The target is RsbT antagonist protein RsbS, from Pirellulaceae.

Target sequence: MIHDSSEVPRVPMQLTSGCLVASIQIDLNDEVLFRFKRDLLEEIRQTQTRAVLLDVSGVDIMDRIEFEAICEIMRMSRLMGARAMLVGVKAEIACSLMDFDLDFSQMETALTLDQAFEKLQSNGASNGGRHESMQ

Starting binder sequence: SDDRAISAFLFAANILSEQVDANPEAATKIAPLLEKLVRRFARRLGGGPLSERVEAEVERLKRKLERKRRQQ

Here is the predicted structure of the unmutated complex.
């Protein structure tokens, strides 16, 4: 029976331009969520991450439990001093969120990772455009 | 509560708005989603009148959808 205990799925995280990008494409059950929160907090602390980008562009269906977990992760990131942004929410998913009795007033979004980086640069960098590493 | 319903509506409407900005061709797909969003919001409020903020956002997005259709 012991097949999957050492191979518990993880949320991939990559540091890009001072931002931590998490690609959410798997179920956020309790075990995955616990590991993700721990990994995220440690990464923010160690790298002085300025923003966490939760990329859900690969998600076609999102239930209440998954969305509540995402909201909690965004709140945790903000408590650590990092800006948090939900990236790639599909329009149909956005409409379904009306069924969840949650407070969305503090949630930042972007359509794509590129847009997210643009939003972060306009607010956080306040530099000339030549500072962008993407060029 | 009404505040939570309003925040959810504004959140979803912003997502629809950004998709139209990025791709004007999406206006034909987004228009029915806006109608669906308004119906779900109204149902959550028990059929009462829309708040002033929600009415303004609906009108703003409808105007944006119309503009994007004409530009193409």
């Amino acid at each position: 029976m012991i097949h999957d205990s050492s191979e518990v799925p993880r949320v991939p995280m990559q540091l890009t331009s001072g931002c931590l990008v998490a690609s959410i494409q798997i179920d956020l059950n309790d075990e995955v969520l616990f590991r993700f929160k721990r990994d995220l907090l440690e990464e923010i602390r160690q790298t002085q991450t300025r923003a966490v980008l939760l990329d859900v562009s690969g998600v076609d269906i999102m239930d209440r439990i998954e969305f509540e977990a995402i909201c909690e992760i965004m709140r945790m990131s903000r408590l650590m001093g990092a800006r948090a942004m939900l990236v790639g929410v599909k329009a149909e998913i956005a409409c379904s969120l009306m069924d969840f009795d949650l407070d969305f007033s503090q949630m930042e979004t972007a359509l794509t990772l590129d847009q997210a980086f643009e939003k972060l640069q306009s607010n956080g960098a306040s530099n000339g455009g030549r500072h962008e590493s993407m060029q | 509560s009404d505040d939570r319903a309003i925040s959810a509506f504004l959140f979803a409407a912003n997502i629809l708005s950004e998709q139209v900005d990025a791709n004007p061709e999406a206006a034909t797909k987004i228009a029915p989603l806006l109608e669906k969003l308004v119906r779900r919001f109204a149902r959550r409020l028990g059929g009462g009148p829309l708040s002033e903020r929600v009415e303004a956002e609906v009108e703003r997005l409808k105007r944006k959808l119309e503009r994007k259709r004409r530009q193409q």

Every structure and every effect on binding described here is computed, not measured.

Trial 1. How do R4W and F11Y, both in the binder's first helix, affect the starting design?

Prediction: The calculation strongly disfavors them. Arg4 forms a salt bridge and a backbone hydrogen bond with target Asp101, whereas Trp4 only lies against Asp101, Leu102 and Asp103. Tyr11 keeps Phe11's contacts with target Leu97, Phe104, Met107 and Thr109, but brings a hydroxyl into a largely nonpolar patch. Either change could be costly.

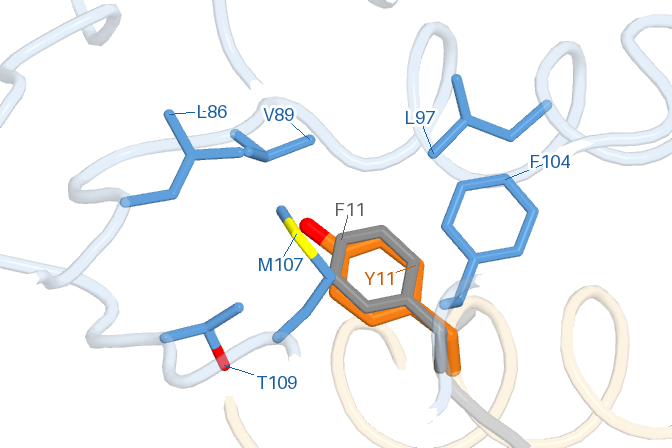
F11Y near target Leu97, Phe104, Met107 and Thr109, with the old side chain gray, the new one orange and target residues blue. Only one of the repeated predictions is pictured each time, with dashes for its possible hydrogen bonds; a bond that most other predictions lack is treated as absent in the text.

Trial 2. What if R4W is paired with R44Y, in the second helix?

Prediction: This scores far below the starting design. Tyr44 keeps Arg44's hydrogen bond to the backbone of target Met98, but neither new aromatic residue can form a salt bridge with target Asp101. Leaving that acid without a polar partner may explain the drop.

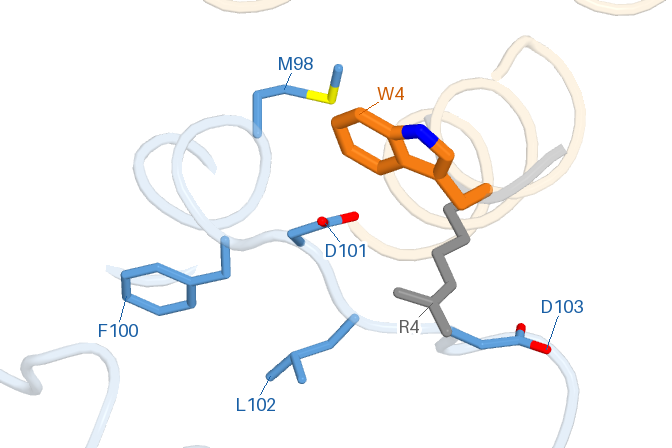
R4W beside target Asp101, Leu102 and Asp103.

Trial 3. How do the second-helix changes I30P and R44Q fare?

Prediction: Computed binding is weaker than at the start. Gln44 still hydrogen-bonds to the target's Met98 backbone, but the salt bridges from positions 44 and 4 to target Asp101 disappear. Ile30 only grazes target Ala91, and Pro30 makes no lasting contact, though it may distort the helix.

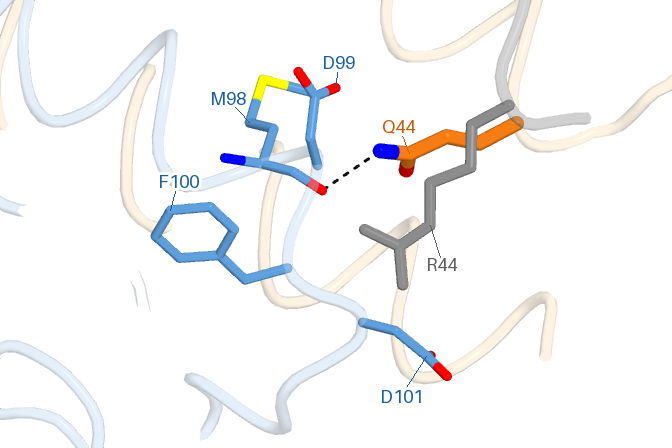
R44Q near target Met98 and Asp101.

Trial 4. What follows from placing leucines in the first helix with F11L and E18L?

Prediction: The design scores about level with the start, which remains the running best. Leu11 reaches the same target residues as Phe11, suggesting that this patch needs no aromatic ring. Position 18 trades a salt bridge with target Lys119 for nonpolar contact with Ala110 and Leu111.

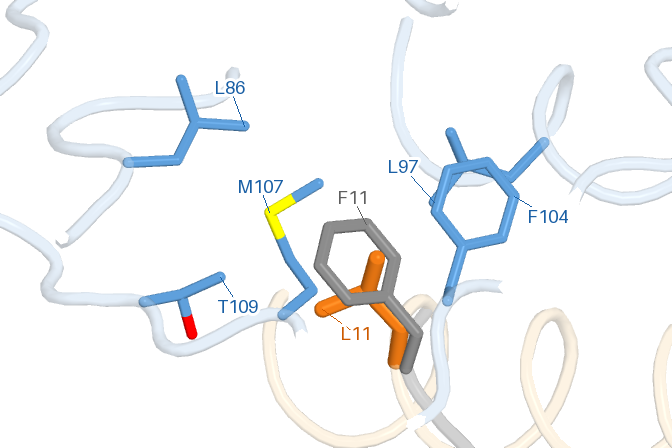
F11L among target Leu97, Phe104, Met107 and Thr109.

Trial 5. What about histidines near either end of that helix, R4H and Q19H?

Prediction: The calculation favors the pair, and this becomes the running best. His4 replaces the salt bridge to target Asp101 with a hydrogen bond and also touches Leu102 and Asp103. His19 keeps Gln19's contacts with target Ala91 and Leu111, adding Lys90 and a hydrogen bond to the Val89 backbone. A ring that both packs and hydrogen-bonds plausibly suits these loops, though the credit cannot be divided.

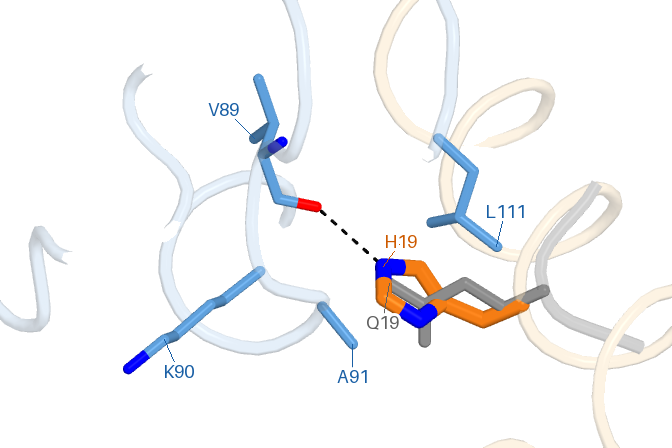
Q19H beside target Val89, Lys90, Ala91 and Leu111.

Trial 6. How does the running best respond to F11L with L16R?

Prediction: Modelled binding is much weaker. Leu16 rests on the target helix at Ala91 and Cys95. Arg16 adds contact with Ala94 and a hydrogen bond to the Ala91 backbone, but puts a charge against small, nonpolar side chains. Leu11 loses target Thr109 here, yet F11L was tolerated in trial 4, so arginine is the likelier cause.

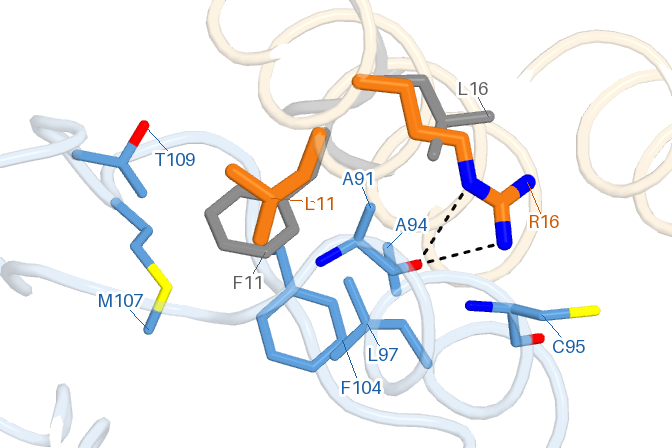
F11L and L16R, with target Ala91, Ala94, Cys95, Leu97 and Phe104.

Trial 7. Where do A12F and H19L, both in the first helix, leave the design?

Prediction: It scores below the running best. Ala12 sits against target Ala94, while the bulkier Phe12 meets Leu97, Met98 and Phe104 instead. Leu19 keeps histidine's packing but cannot hydrogen-bond to target Val89. Binder Ser1 and Ser7 also lose hydrogen bonds, so crowding at position 12 may shift the helix.

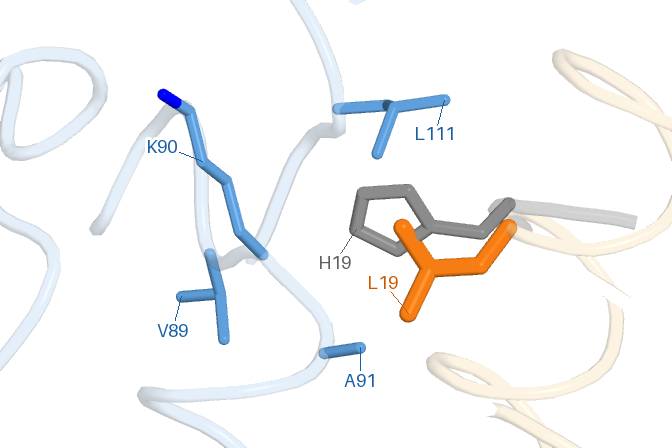
H19L beside target Val89, Lys90, Ala91 and Leu111.

Trial 8. What is the effect of S1N, at the binder's tip, and N14T, in its first helix?

Prediction: Computed binding is essentially unchanged. Position 1 hydrogen-bonds to target Asp101 through its own backbone, which asparagine does as readily as serine. Asn14 and Thr14 both merely brush target Thr109.

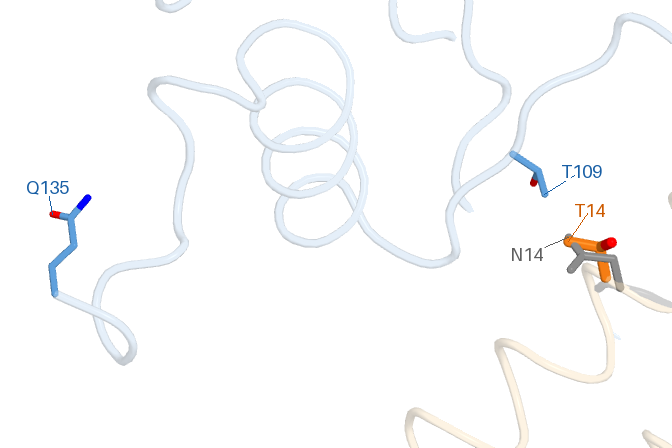
N14T near target Thr109.

Trial 9. How do F9M in the first helix and R40L in the second compare?

Prediction: They score about the same as the running best. Met9 settles against target Met98, which Phe9 hardly reaches. Leu40 keeps its own Met98 contact but gives up Arg40's salt bridge to target Asp99 and hydrogen bond to the Cys95 backbone. Those bonds may be dispensable, or the added packing may compensate.

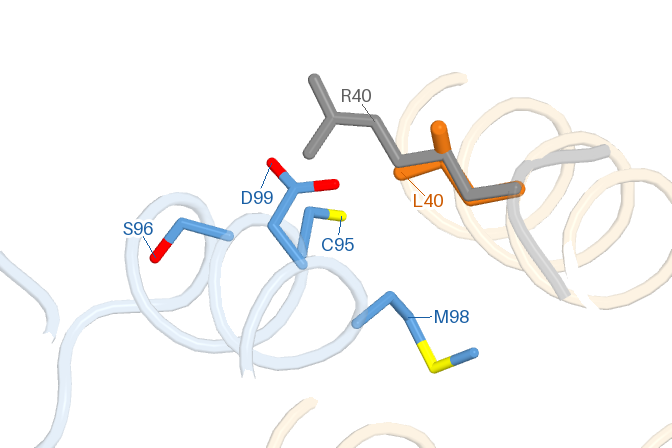
R40L near target Cys95, Met98 and Asp99.

Trial 10. What happens with F9G and A22I in the first helix?

Prediction: The calculation disfavors them. Ile22 makes firmer contact with target Leu111 than Ala22 does, and position 9 stays marginal to Met98. These contacts explain little, but glycine may destabilize the helix and remove packing within the binder.

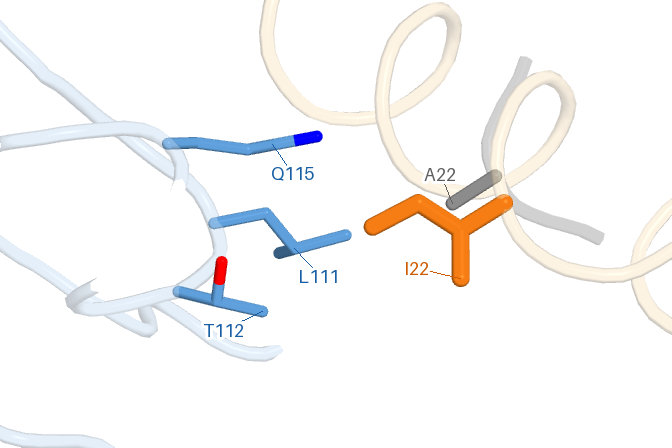
A22I near target Leu111, Thr112 and Gln115.

Trial 11. What if E18L is combined with P32N, in the second helix?

Prediction: This scores above the running best and takes its place. Leu18 exchanges glutamate's salt bridge with target Lys119 for packing against Ala110, on a target strand. Neither Pro32 nor Asn32 holds contact with the target, though removing proline may steady the helix. E18L gave no net gain in trial 4, so the benefit could come from P32N or from the combination.

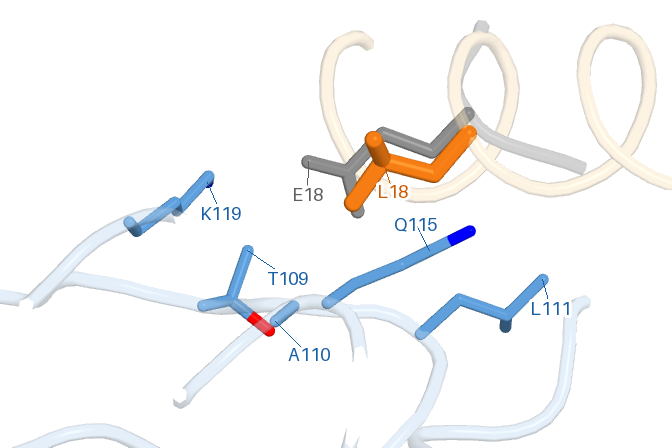
E18L near target Ala110, Leu111 and Lys119.

Trial 12. How do V38L in the second helix and A56R in the third affect the design?

Prediction: Modelled binding stays about the same. Neither position engages the target before or after, and the interface is undisturbed.

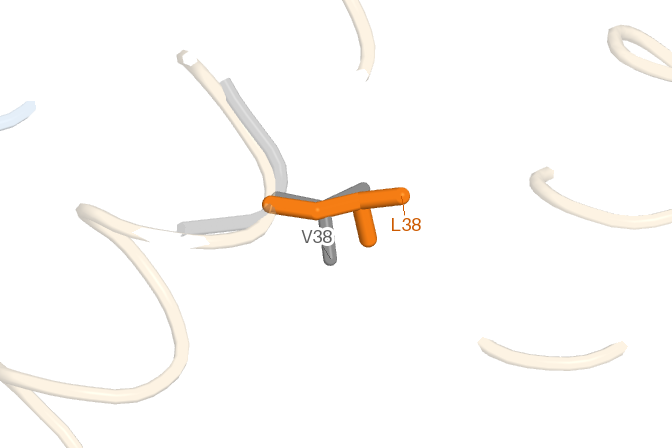
V38L, with no target residue close enough to be drawn.

Trial 13. What comes of F11L alongside the third-helix change E59A?

Prediction: The calculation has no clear preference between this and the running best. Position 59 stays off the interface, and Leu11 covers the same target patch as Phe11. Binder Ala8 gains contact with target Leu97, perhaps because the smaller side chain allows a closer approach.

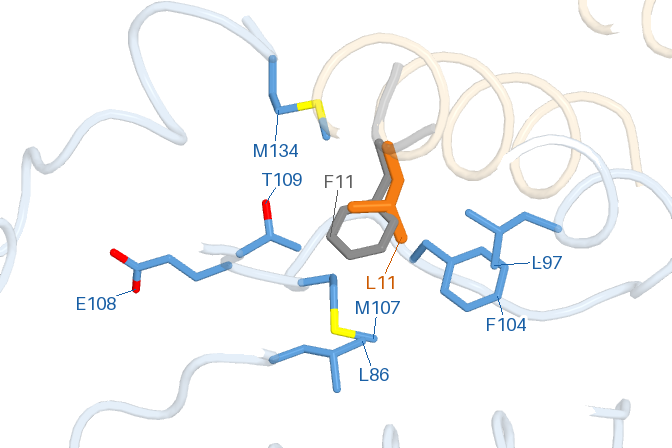
F11L among target Leu97, Phe104, Met107 and Thr109.

Trial 14. How do the first-helix changes H4W and L18M fare?

Prediction: They score on a par with the running best. Met18 touches target Ala110 as leucine does. Trp4 loses histidine's hydrogen bond to target Asp101 but still covers Asp101, Leu102 and Asp103. Tryptophan is evidently tolerated in this setting, which suggests that its partner changes contributed to the losses in trials 1 and 2.

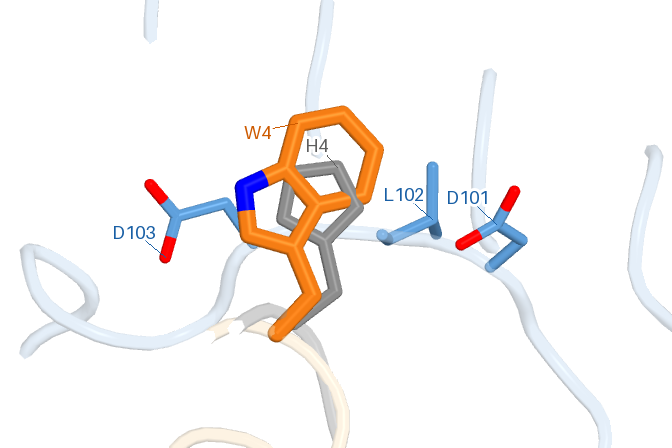
H4W beside target Asp101, Leu102 and Asp103.

Trial 15. What about H4T together with L33P, in the second helix?

Prediction: Computed binding is far weaker. The short Thr4 reaches only target Leu102, and both it and binder Ser1 lack the earlier hydrogen bonds to Asp101. Pro33 keeps Leu33's contact with target Ala91 but loses Cys95, and may bend its helix. Both changes could contribute.

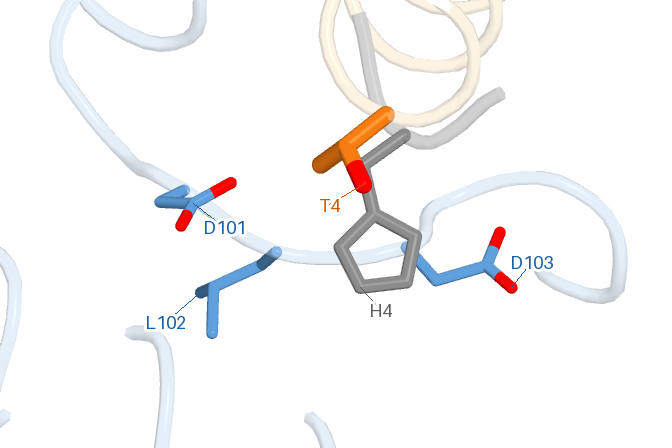
H4T beside target Asp101, Leu102 and Asp103.

Trial 16. What results when A12Q accompanies L18M?

Prediction: The design scores below the running best. Gln12 extends beyond target Ala94 to hydrogen-bond with the Leu97 and Met98 backbone, and Met18 adds Thr109. However, binder Leu37, Arg40 and Arg44 lose contacts along the target's Cys95 to Phe100 stretch. Since L18M was tolerated in trial 14, the likelier explanation is that glutamine nudges the second helix away.

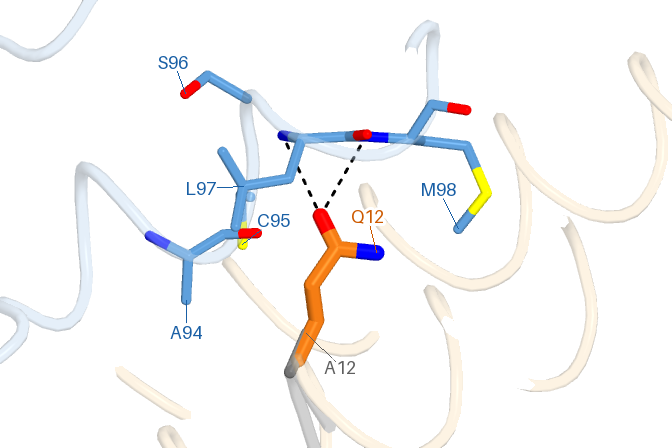
A12Q near target Ala94, Leu97 and Met98.

Trial 17. How does F11L combine with R44L?

Prediction: Modelled binding is about equal to that of the running best. Leu11 again preserves Phe11's contacts. Leu44 packs against target Met98, giving up the Asp101 salt bridge and the hydrogen bonds to the Met98 and Phe100 backbone. Binder His4 gains a hydrogen bond to the Asp101 backbone, which may cushion the loss.

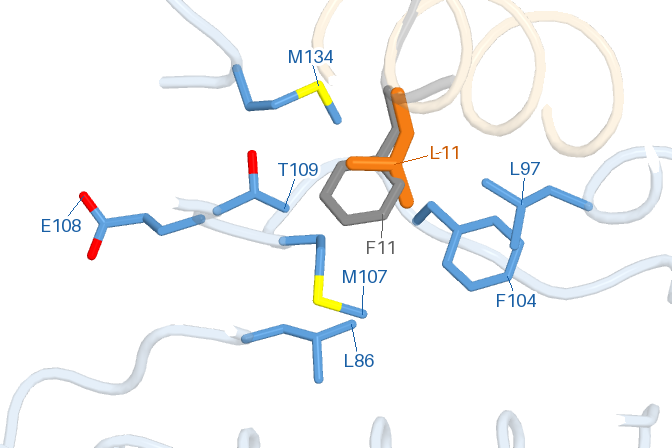
F11L with target Leu97, Phe104, Met107 and Thr109.

The best design overall comes from trial 11 and carries R4H, E18L, Q19H and P32N. It scores far above the start, with a confidently predicted interface.

Final binder sequence: SDDHAISAFLFAANILSLHVDANPEAATKIANLLEKLVRRFARRLGGGPLSERVEAEVERLKRKLERKRRQQ

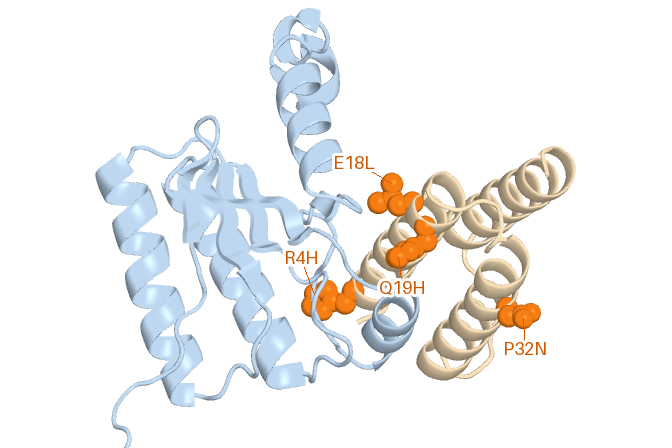
The final complex, with the target pale blue, the binder pale orange and the side chains that differ from the start as orange spheres.

The predictions favor a nonpolar center with hydrogen bonds at its edges. Binder position 11 takes phenylalanine or leucine against target Leu97, Phe104 and Met107, while alanine fits best of those tried at 12, facing Ala94. Binder Ile15, Leu16, Leu33, Leu37 and Phe41 cover target Val89, Ala91, Ala94, Cys95 and Met98, and leucine or methionine at 18 suits Ala110.

At the edges, the favored designs have His19 bonding to the backbone near target Val89, and histidine or tryptophan at 4 covering Asp101 to Asp103. Binder Ser7 bonds to the target's Phe104 backbone. The salt bridges from binder Arg40 and Arg44 each appear replaceable, although Asp101 seems to need some polar partner.

The calculations argue against larger residues at binder position 12, arginine at 16, new prolines or glycines within the helices, and possibly tyrosine at 11. Each of these was tried alongside another change, so these cautions remain inferences.